# Variants of a nanobody against a DUF2093 domain-containing protein

The target was a DUF2093 domain-containing protein from Alphaproteobacteria.

Target sequence: MNMHTPSTPLPGQAILHYGDGDYTVMRPGKFVICAISGKQVPLEALKYWNPRTQEAFAGPEEALQRWKSLPPLSAKG

Starting nanobody, numbered sequentially rather than by an antibody scheme: QLQLVESGGGLVQAGGSMRLSCAASRNSGIFYMGWHRQAPGKQRELVAKILAGKITYADSVKGRFTISRDNTKNTVYLQMNSLKVEDTAVYYCAALTPGNVNGYWGQGTQVTVSS

The predicted pose of the binder on its target:
Amino acid sequence: MNMHTPSTPLPGQAILHYGDGDYTVMRPGKFVICAISGKQVPLEALKYWNPRTQEAFAGPEEALQRWKSLPPLSAKG
Amino acid sequence: QLQLVESGGGLVQAGGSMRLSCAASRNSGIFYMGWHRQAPGKQRELVAKILAGKITYADSVKGRFTISRDNTKNTVYLQMNSLKVEDTAVYYCAALTPGNVNGYWGQGTQVTVSS
Repeated sequence: MNMHTPSTPLPGQAILHYGDGDYTVMRPGKFVICAISGKQVPLEALKYWNPRTQEAFAGPEEALQRWKSLPPLSAKG
Repeated sequence: QLQLVESGGGLVQAGGSMRLSCAASRNSGIFYMGWHRQAPGKQRELVAKILAGKITYADSVKGRFTISRDNTKNTVYLQMNSLKVEDTAVYYCAALTPGNVNGYWGQGTQVTVSS
């Protein structure tokens, strides 16, 4: 059993496809898992995600931590 | 697309002051704005940041630099006082937004401190 694996959601865990400022519900549920802390994030509280990595975050600190660990984007962006 | 434009750089004598500005092209709920700098041959380093209202400074600039933000203009400022030759670098603005945490960088503005 692989905890926190995207291919085996927990009971009540939603699966979303993240876009620029929005998301599409791929599997209905009540929460997603923060990619940094592993905490459950209720969909009504979900504000932070990265469409490039398809990751959600519990808060701004977690989002910043992931951003700092990613390779820099090209100057074109 | 969010664009960031830095301004205010240039040449200044040691001990002098300079103010940098970074204007964001729109308000997209920016939760992080920060100043980073890169001296020739060195890695880019954090200078000062505002993360969800919390301000943090690198130790090397504490007491000399002040970051501030005008939320109505989507602009962050870096007031640099008591400048030293080691402050010479290209200064970059960075910003992060909710719902798209990819991050945005400006083109950079050169600050040169002469002795």

All structures were computed rather than measured, and each effect on binding was a prediction drawn from how the modelled interface was rated.

Variant 1. Introduced into the starting design, K54R+G99K+N102D improved the predicted affinity. In CDR2, K54 had made no stable contact, whereas R54 formed a salt bridge with target E61. In CDR3, K99 kept the glycine's backbone hydrogen bonds to target G21, K47 and W49 and added packing against G21 and W49. D102 lay against target R52, as the asparagine had, and now paired with its charge. Since the mutations arrived together, none could take the credit alone, and all three were carried forward.

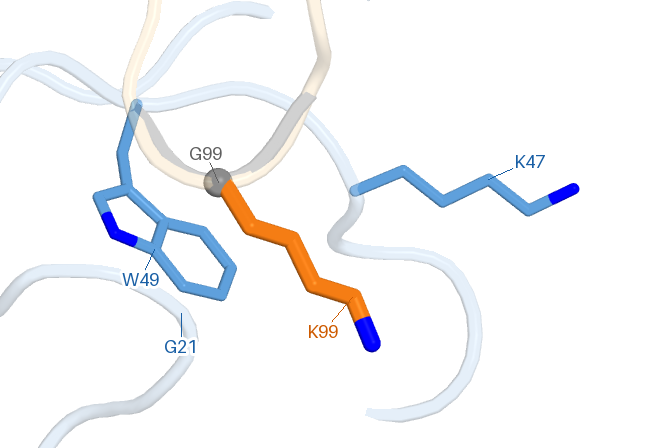
G99K with target G21, K47 and W49, showing the old side chain in gray, the new one in orange and the target residues in blue. In every panel, a dashed line is a polar contact in that particular model; only those that persist from model to model count as bonds in the text.

Variant 2. With V101T in CDR3, affinity was predicted to increase. Both residues packed against target Y48, W49 and A63 and paired backbone to backbone with W49, on a target strand. Threonine has nearly the shape of valine, but its hydroxyl added a hydrogen bond to the W49 backbone. That polar contact, gained without loss of packing, probably explained the improvement, and T101 was kept.

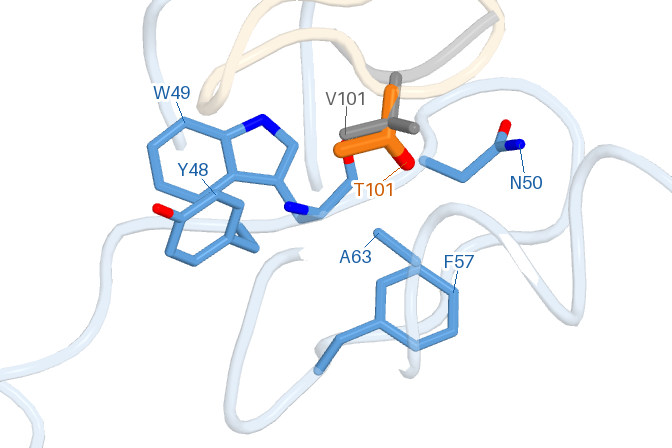
V101T among target Y48, W49, N50, F57 and A63.

Variant 3. The D102N reversion seemed to do little to predicted binding. Asparagine still rested against target N50 and R52 and kept the backbone hydrogen bond to W67, but it lost the R52 salt bridge and a hydrogen bond to N50. Meanwhile, binder T101 picked up a hydrogen bond to the backbone of target N50. Either that compensated or the salt bridge was worth little, and the best design so far retained D102.

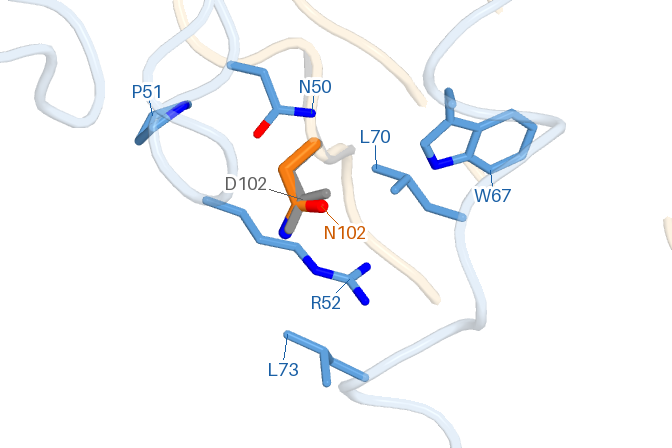
D102N with target N50, P51, R52, W67, L70 and L73.

Variant 4. Placed in CDR3, N100I severely compromised the predicted affinity. N100 had hydrogen-bonded to target D20 and packed against D20 and P51, both loop residues. Isoleucine kept only the packing against D20, and nearby binder D102 lost its hydrogen bonds to target N50 and W67. Putting a hydrocarbon beside a carboxylate that had been accepting a hydrogen bond was the likely cost. N100 stayed.

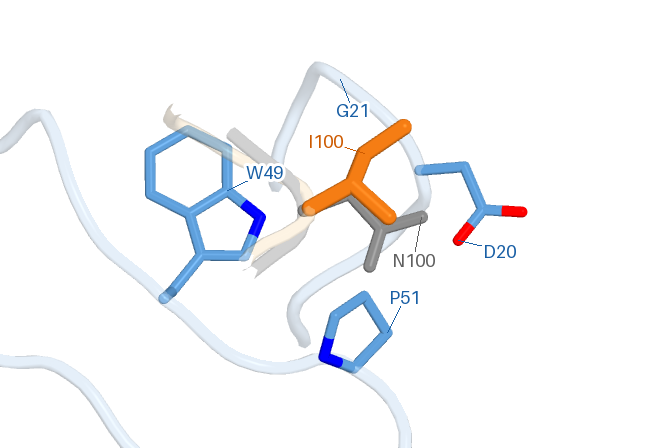
N100I beside target D20, G21, W49 and P51.

Variant 5. In the case of K99Q, affinity was expected to stay about where it was. Glutamine reproduced the lysine's packing against target G21 and W49 and its backbone hydrogen bonds to both, while binder T101 gained a bond to the backbone of target N50. The positive charge therefore looked dispensable, as might be expected of contacts made by the main chain and a flexible stalk. K99 was left in place.

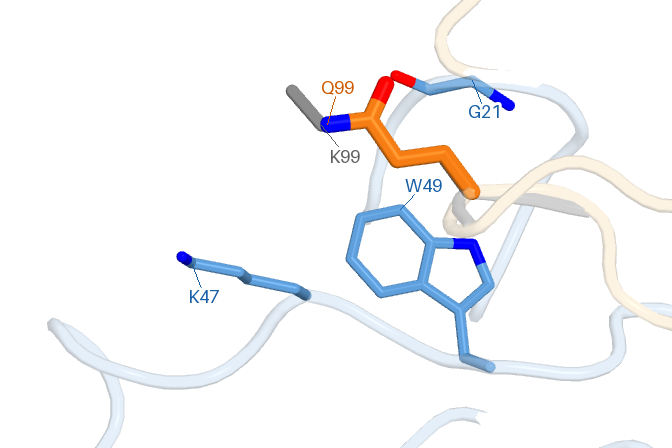
K99Q with target G21, K47 and W49.

Variant 6. The combination Y32F+T101D+D102E appeared to hurt predicted binding. In CDR1, F32 lay against target L64 and W67 just as the tyrosine had, and D101 preserved the threonine's contacts. The longer E102 gave up the salt bridge to target R52 and its contacts with N50, instead touching P51 and bonding to the R52 backbone. That shift may have been costly, as may the charge on D101 among target Y48, W49 and A63, but the effects could not be separated. None of the three was adopted.

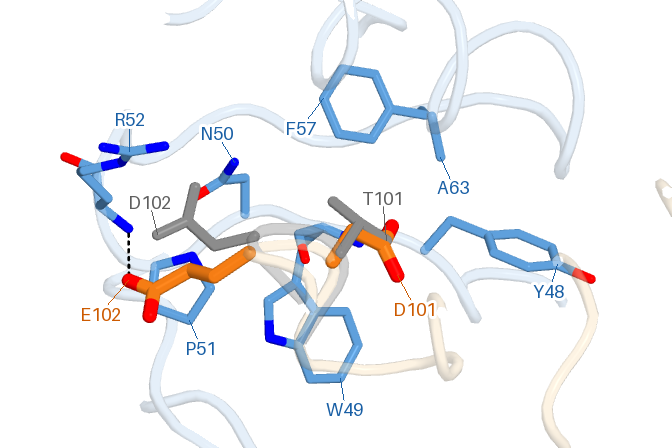
T101D and D102E with target Y48, W49, N50, P51, R52, F57 and A63.

Variant 7. Introduced into CDR1, F31I lowered the computed affinity. F31 had packed against target Y48 on a strand and P60 on a helix, and isoleucine touched the same pair, so the contacts alone did not explain the loss. A flat aromatic ring plausibly covered the tyrosine and proline rings better than a smaller, branched side chain could. The phenylalanine was retained.

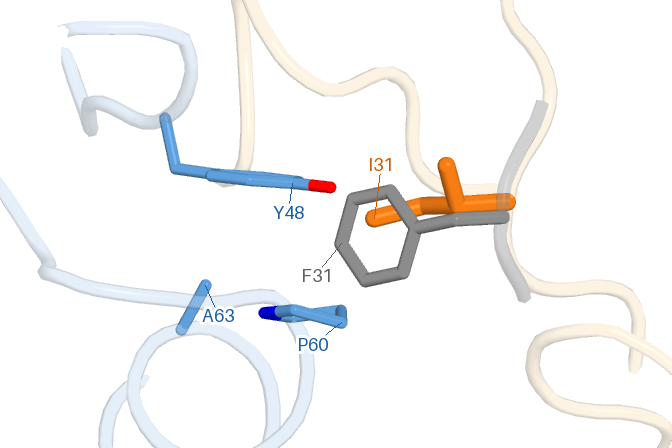
F31I against target Y48, P60 and A63.

Variant 8. With F31I+Y32M+P98E, affinity was predicted to decrease. I31 and M32 kept the partners of the aromatic residues they replaced. In CDR3, E98 still packed against target Y48 and gained a salt bridge to K47, but lacked the proline's backbone hydrogen bond to W49. Binder L51 lost contact with target L64, and binder K49 no longer sat near the like charge of target K68. The apparently better electrostatics did not rescue the set, which was dropped. Because F31I had been unfavorable alone, the effects of the other two remained uncertain.

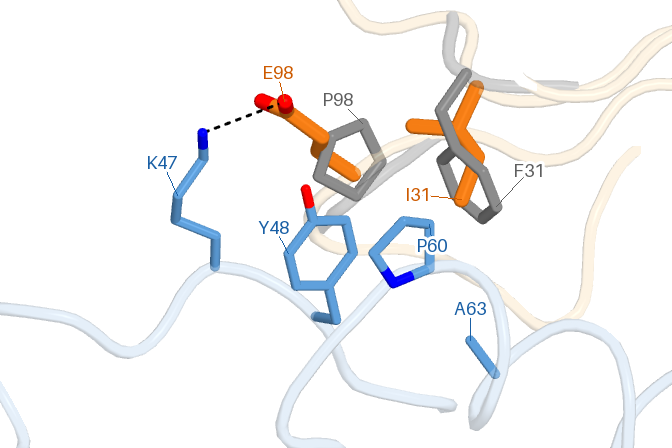
F31I and P98E with target K47, Y48, P60 and A63.

Variant 9. The P98M mutation seemed to help modelled binding. Proline had packed against target Y48, and the longer methionine lay against both K47 and Y48. Elsewhere, binder F31 reached target A63 and binder A52 reached target P60. The wider nonpolar contact presumably outweighed the loss of backbone hydrogen bonds from position 98 to target W49 and from binder D102 to target W67. M98 became part of the best design so far.

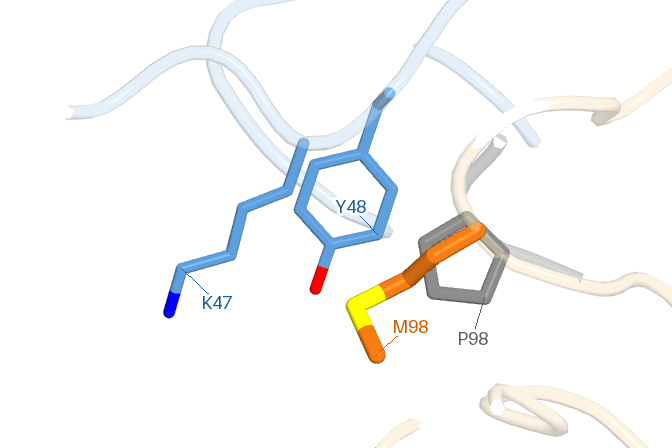
P98M alongside target K47 and Y48.

Variant 10. Placed at the base of CDR3, A94M gave a weaker predicted affinity. Alanine already touched W67 on the target helix, and methionine found no further partner, although binder N100 gained a backbone hydrogen bond with target W49. The contacts offered no clear cause, but the space beside the tryptophan may have suited only a small side chain. A94 was kept.

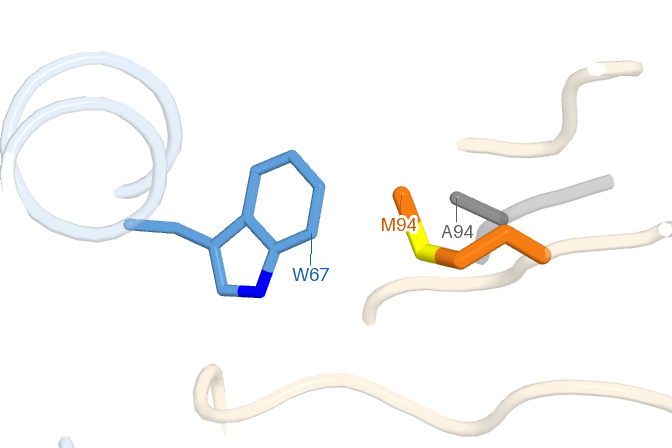
A94M next to target W67.

Variant 11. With K99M, the computed affinity stayed essentially put. Methionine made the same backbone hydrogen bonds to target G21, K47 and W49 and the same packing against G21 and W49. Taken with the glutamine variant, this suggested that a long, flexible side chain served here whether its tip was charged, polar or nonpolar. The best design so far kept its lysine.

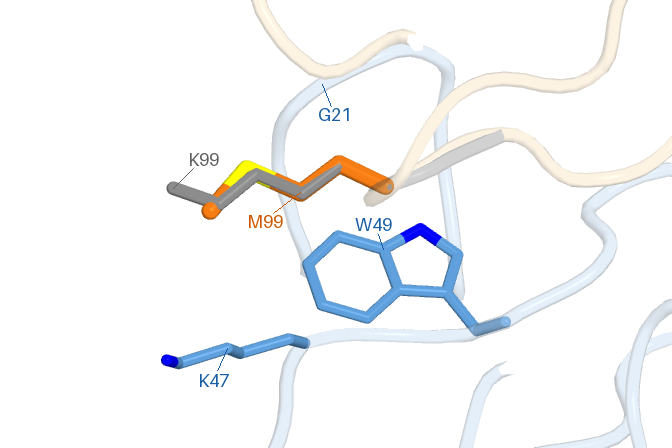
K99M with target G21, K47 and W49.

Variant 12. The G103Y mutation in CDR3 appeared to hurt predicted binding. Glycine had only grazed target W67 and L73, whereas tyrosine hydrogen-bonded to W67 and packed against W67 and P72. Binder H36 and N100 also gained contacts, while binder D102 came away from target N50. The richer contacts did not account for the result; perhaps the loop needed the small size or backbone freedom of glycine. The tyrosine was not taken forward.

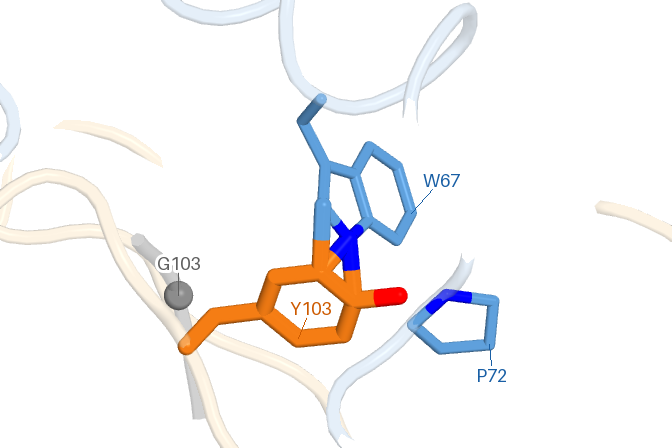
G103Y beside target W67 and P72.

Variant 13. Introduced together, L51F+D102N+G103Q compromised the modelled affinity. In CDR2, F51 covered target P60, E61 and L64 as leucine had, though neighboring binder A52 lost its contact with P60. N102 still touched target R52 but lost the salt bridge and the packing against N50 and L73. Q103 packed against target W67 and L70 and bonded to the W67 backbone. D102N had been about neutral in an earlier background, so suspicion fell on the two larger side chains, without distinguishing them. The set was discarded.

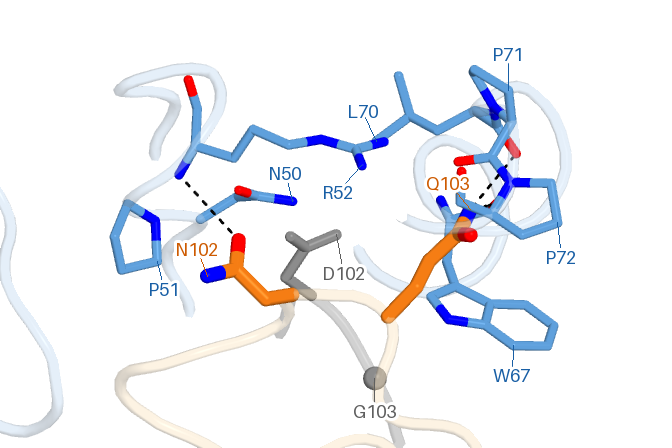
D102N and G103Q with target N50, P51, R52, W67, L70, P71 and P72.

Variant 14. In the case of K99I, affinity was predicted to fall sharply. Isoleucine kept the contacts with target G21 and W49 but lost the backbone hydrogen bond to K47. New contacts from binder T101 to target F57 and from binder D102 to target W67 did not make up the difference. Since methionine and glutamine had been tolerated, loss of charge was an unlikely cause. More probably, branching at the beta carbon interfered with the close approach of the two backbones. K99 remained.

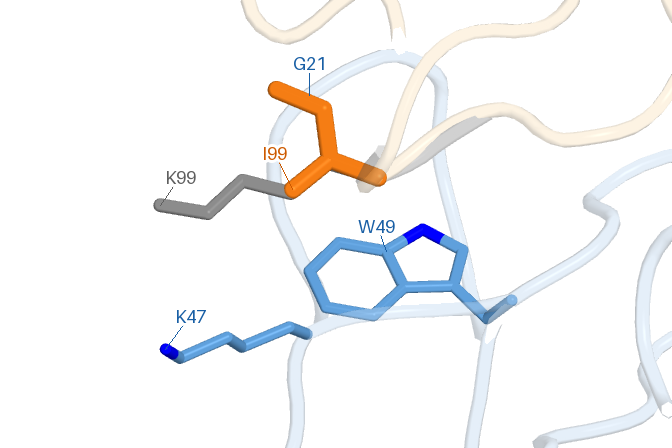
K99I with target G21, K47 and W49.

Variant 15. The L51V+T101R+Y104Q combination seemed to hurt predicted binding badly. Beforehand, L51 had packed against target P60, E61 and L64, T101 had nestled among target Y48, W49 and A63, and Y104 in CDR3 had lacked a consistent partner. The variant could not be placed reliably on the target, so its new contacts were unknown. An arginine in a site that suited threonine was a plausible cause, though it was not tested alone. All three mutations were left behind.

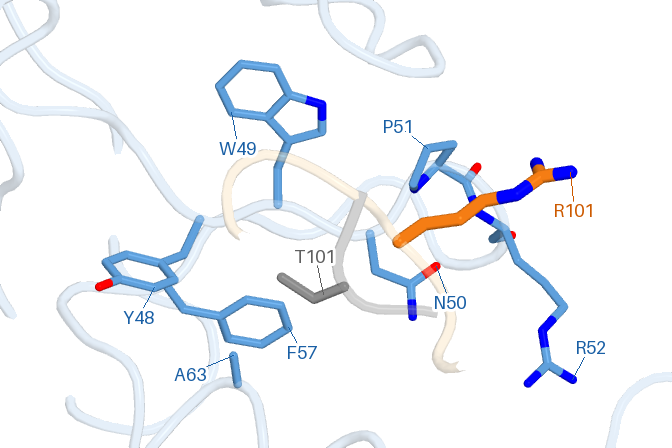
T101R, with the variant laid onto the earlier design's pose, among target Y48, W49, N50, P51, R52, F57 and A63.

Variant 16. Made in the best design so far, the R54K reversion roughly conserved the predicted affinity. The salt bridge to target E61 disappeared, and lysine found no lasting contact in its place. That ion pair apparently contributed little, as is common where water competes for both charges. With nothing gained by reverting, R54 stayed.

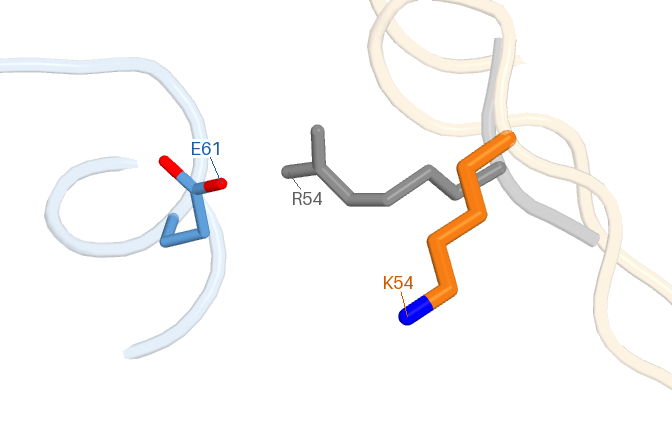
R54K near target E61.

Variant 17. With G103F, affinity was expected to decrease. Phenylalanine packed against target W67, which glycine had merely brushed, and binder N100 gained a backbone bond with target W49. However, binder A94 lost its contact with target W67, and binder D102 no longer packed against target N50 or R52. As with tyrosine and glutamine, a side chain at 103 came with poorer packing at 102, suggesting that it unsettled this end of the loop. Glycine was retained.

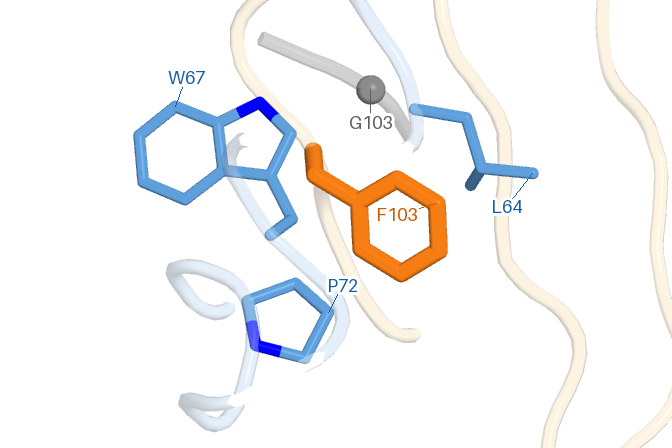
G103F with target L64, W67 and P72.

Variant 18. The Y32V+L96I+T101S combination appeared to do great harm to modelled binding. V32 still touched target L64, but I96 in CDR3 reached only W67, where leucine had spanned L64 and W67. S101 kept the hydrogen bonds to target W49 yet lost the packing against Y48, W49 and A63, and binder A52 came off target P60. Thinner nonpolar packing was the likely reason, although no single mutation could be blamed. The variant was set aside.

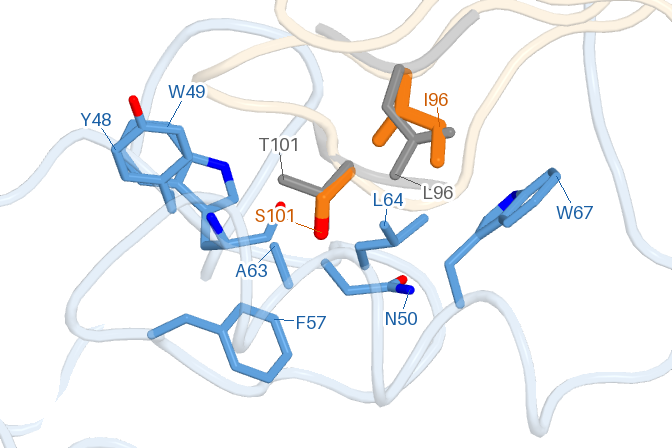
T101S and L96I with target Y48, W49, N50, F57, A63, L64 and W67.

The best design overall was variant 9, which carried K54R+P98M+G99K+V101T+N102D. It ranked far above the starting design in predicted binding, and its interface was modelled with confidence.

Final sequence: QLQLVESGGGLVQAGGSMRLSCAASRNSGIFYMGWHRQAPGKQRELVAKILAGRITYADSVKGRFTISRDNTKNTVYLQMNSLKVEDTAVYYCAALTMKNTDGYWGQGTQVTVSS

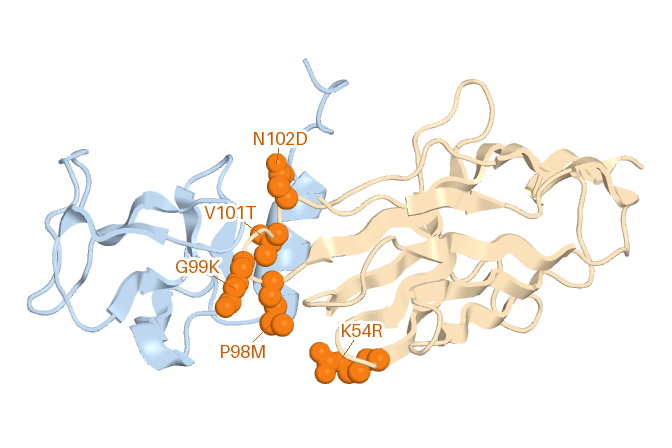
The whole final complex, with the target in pale blue, the binder in pale orange and the side chains that differ from the start as orange spheres.

Taken together, the predictions favored a binder that laid CDR3 residues 98 to 102 along target K47 to R52 and the loop at D20 and G21, secured by backbone hydrogen bonds. Methionine was preferred to proline at binder position 98, against target K47 and Y48. Position 99 accepted long side chains without a beta branch, charged or not. At 100, asparagine supplied a hydrogen-bonding partner for target D20, and at 101, threonine combined compact packing with a hydroxyl for the backbone of target W49.

Around that segment, the favored design covered the target's helical residues P60, A63, L64 and W67 with largely nonpolar side chains. An aromatic ring did better at binder position 31 and a small residue at 94. Binder Y32, L51 and L96 were changed only in combinations, and A52 and framework W105 not at all, so their individual needs remained open. The salt bridges from binder R54 to target E61 and from binder D102 to target R52 could each be removed with little predicted effect.

The predictions argued most strongly against isoleucine at binder positions 99 and 100, and also against bulk at 94 or in place of G103. Every combination that put a charged or smaller residue at 101 fared worse. Extra contacts alone did not ensure better predicted binding, and the favored mutations added packing or a hydrogen bond while leaving CDR3 seated along the target strand.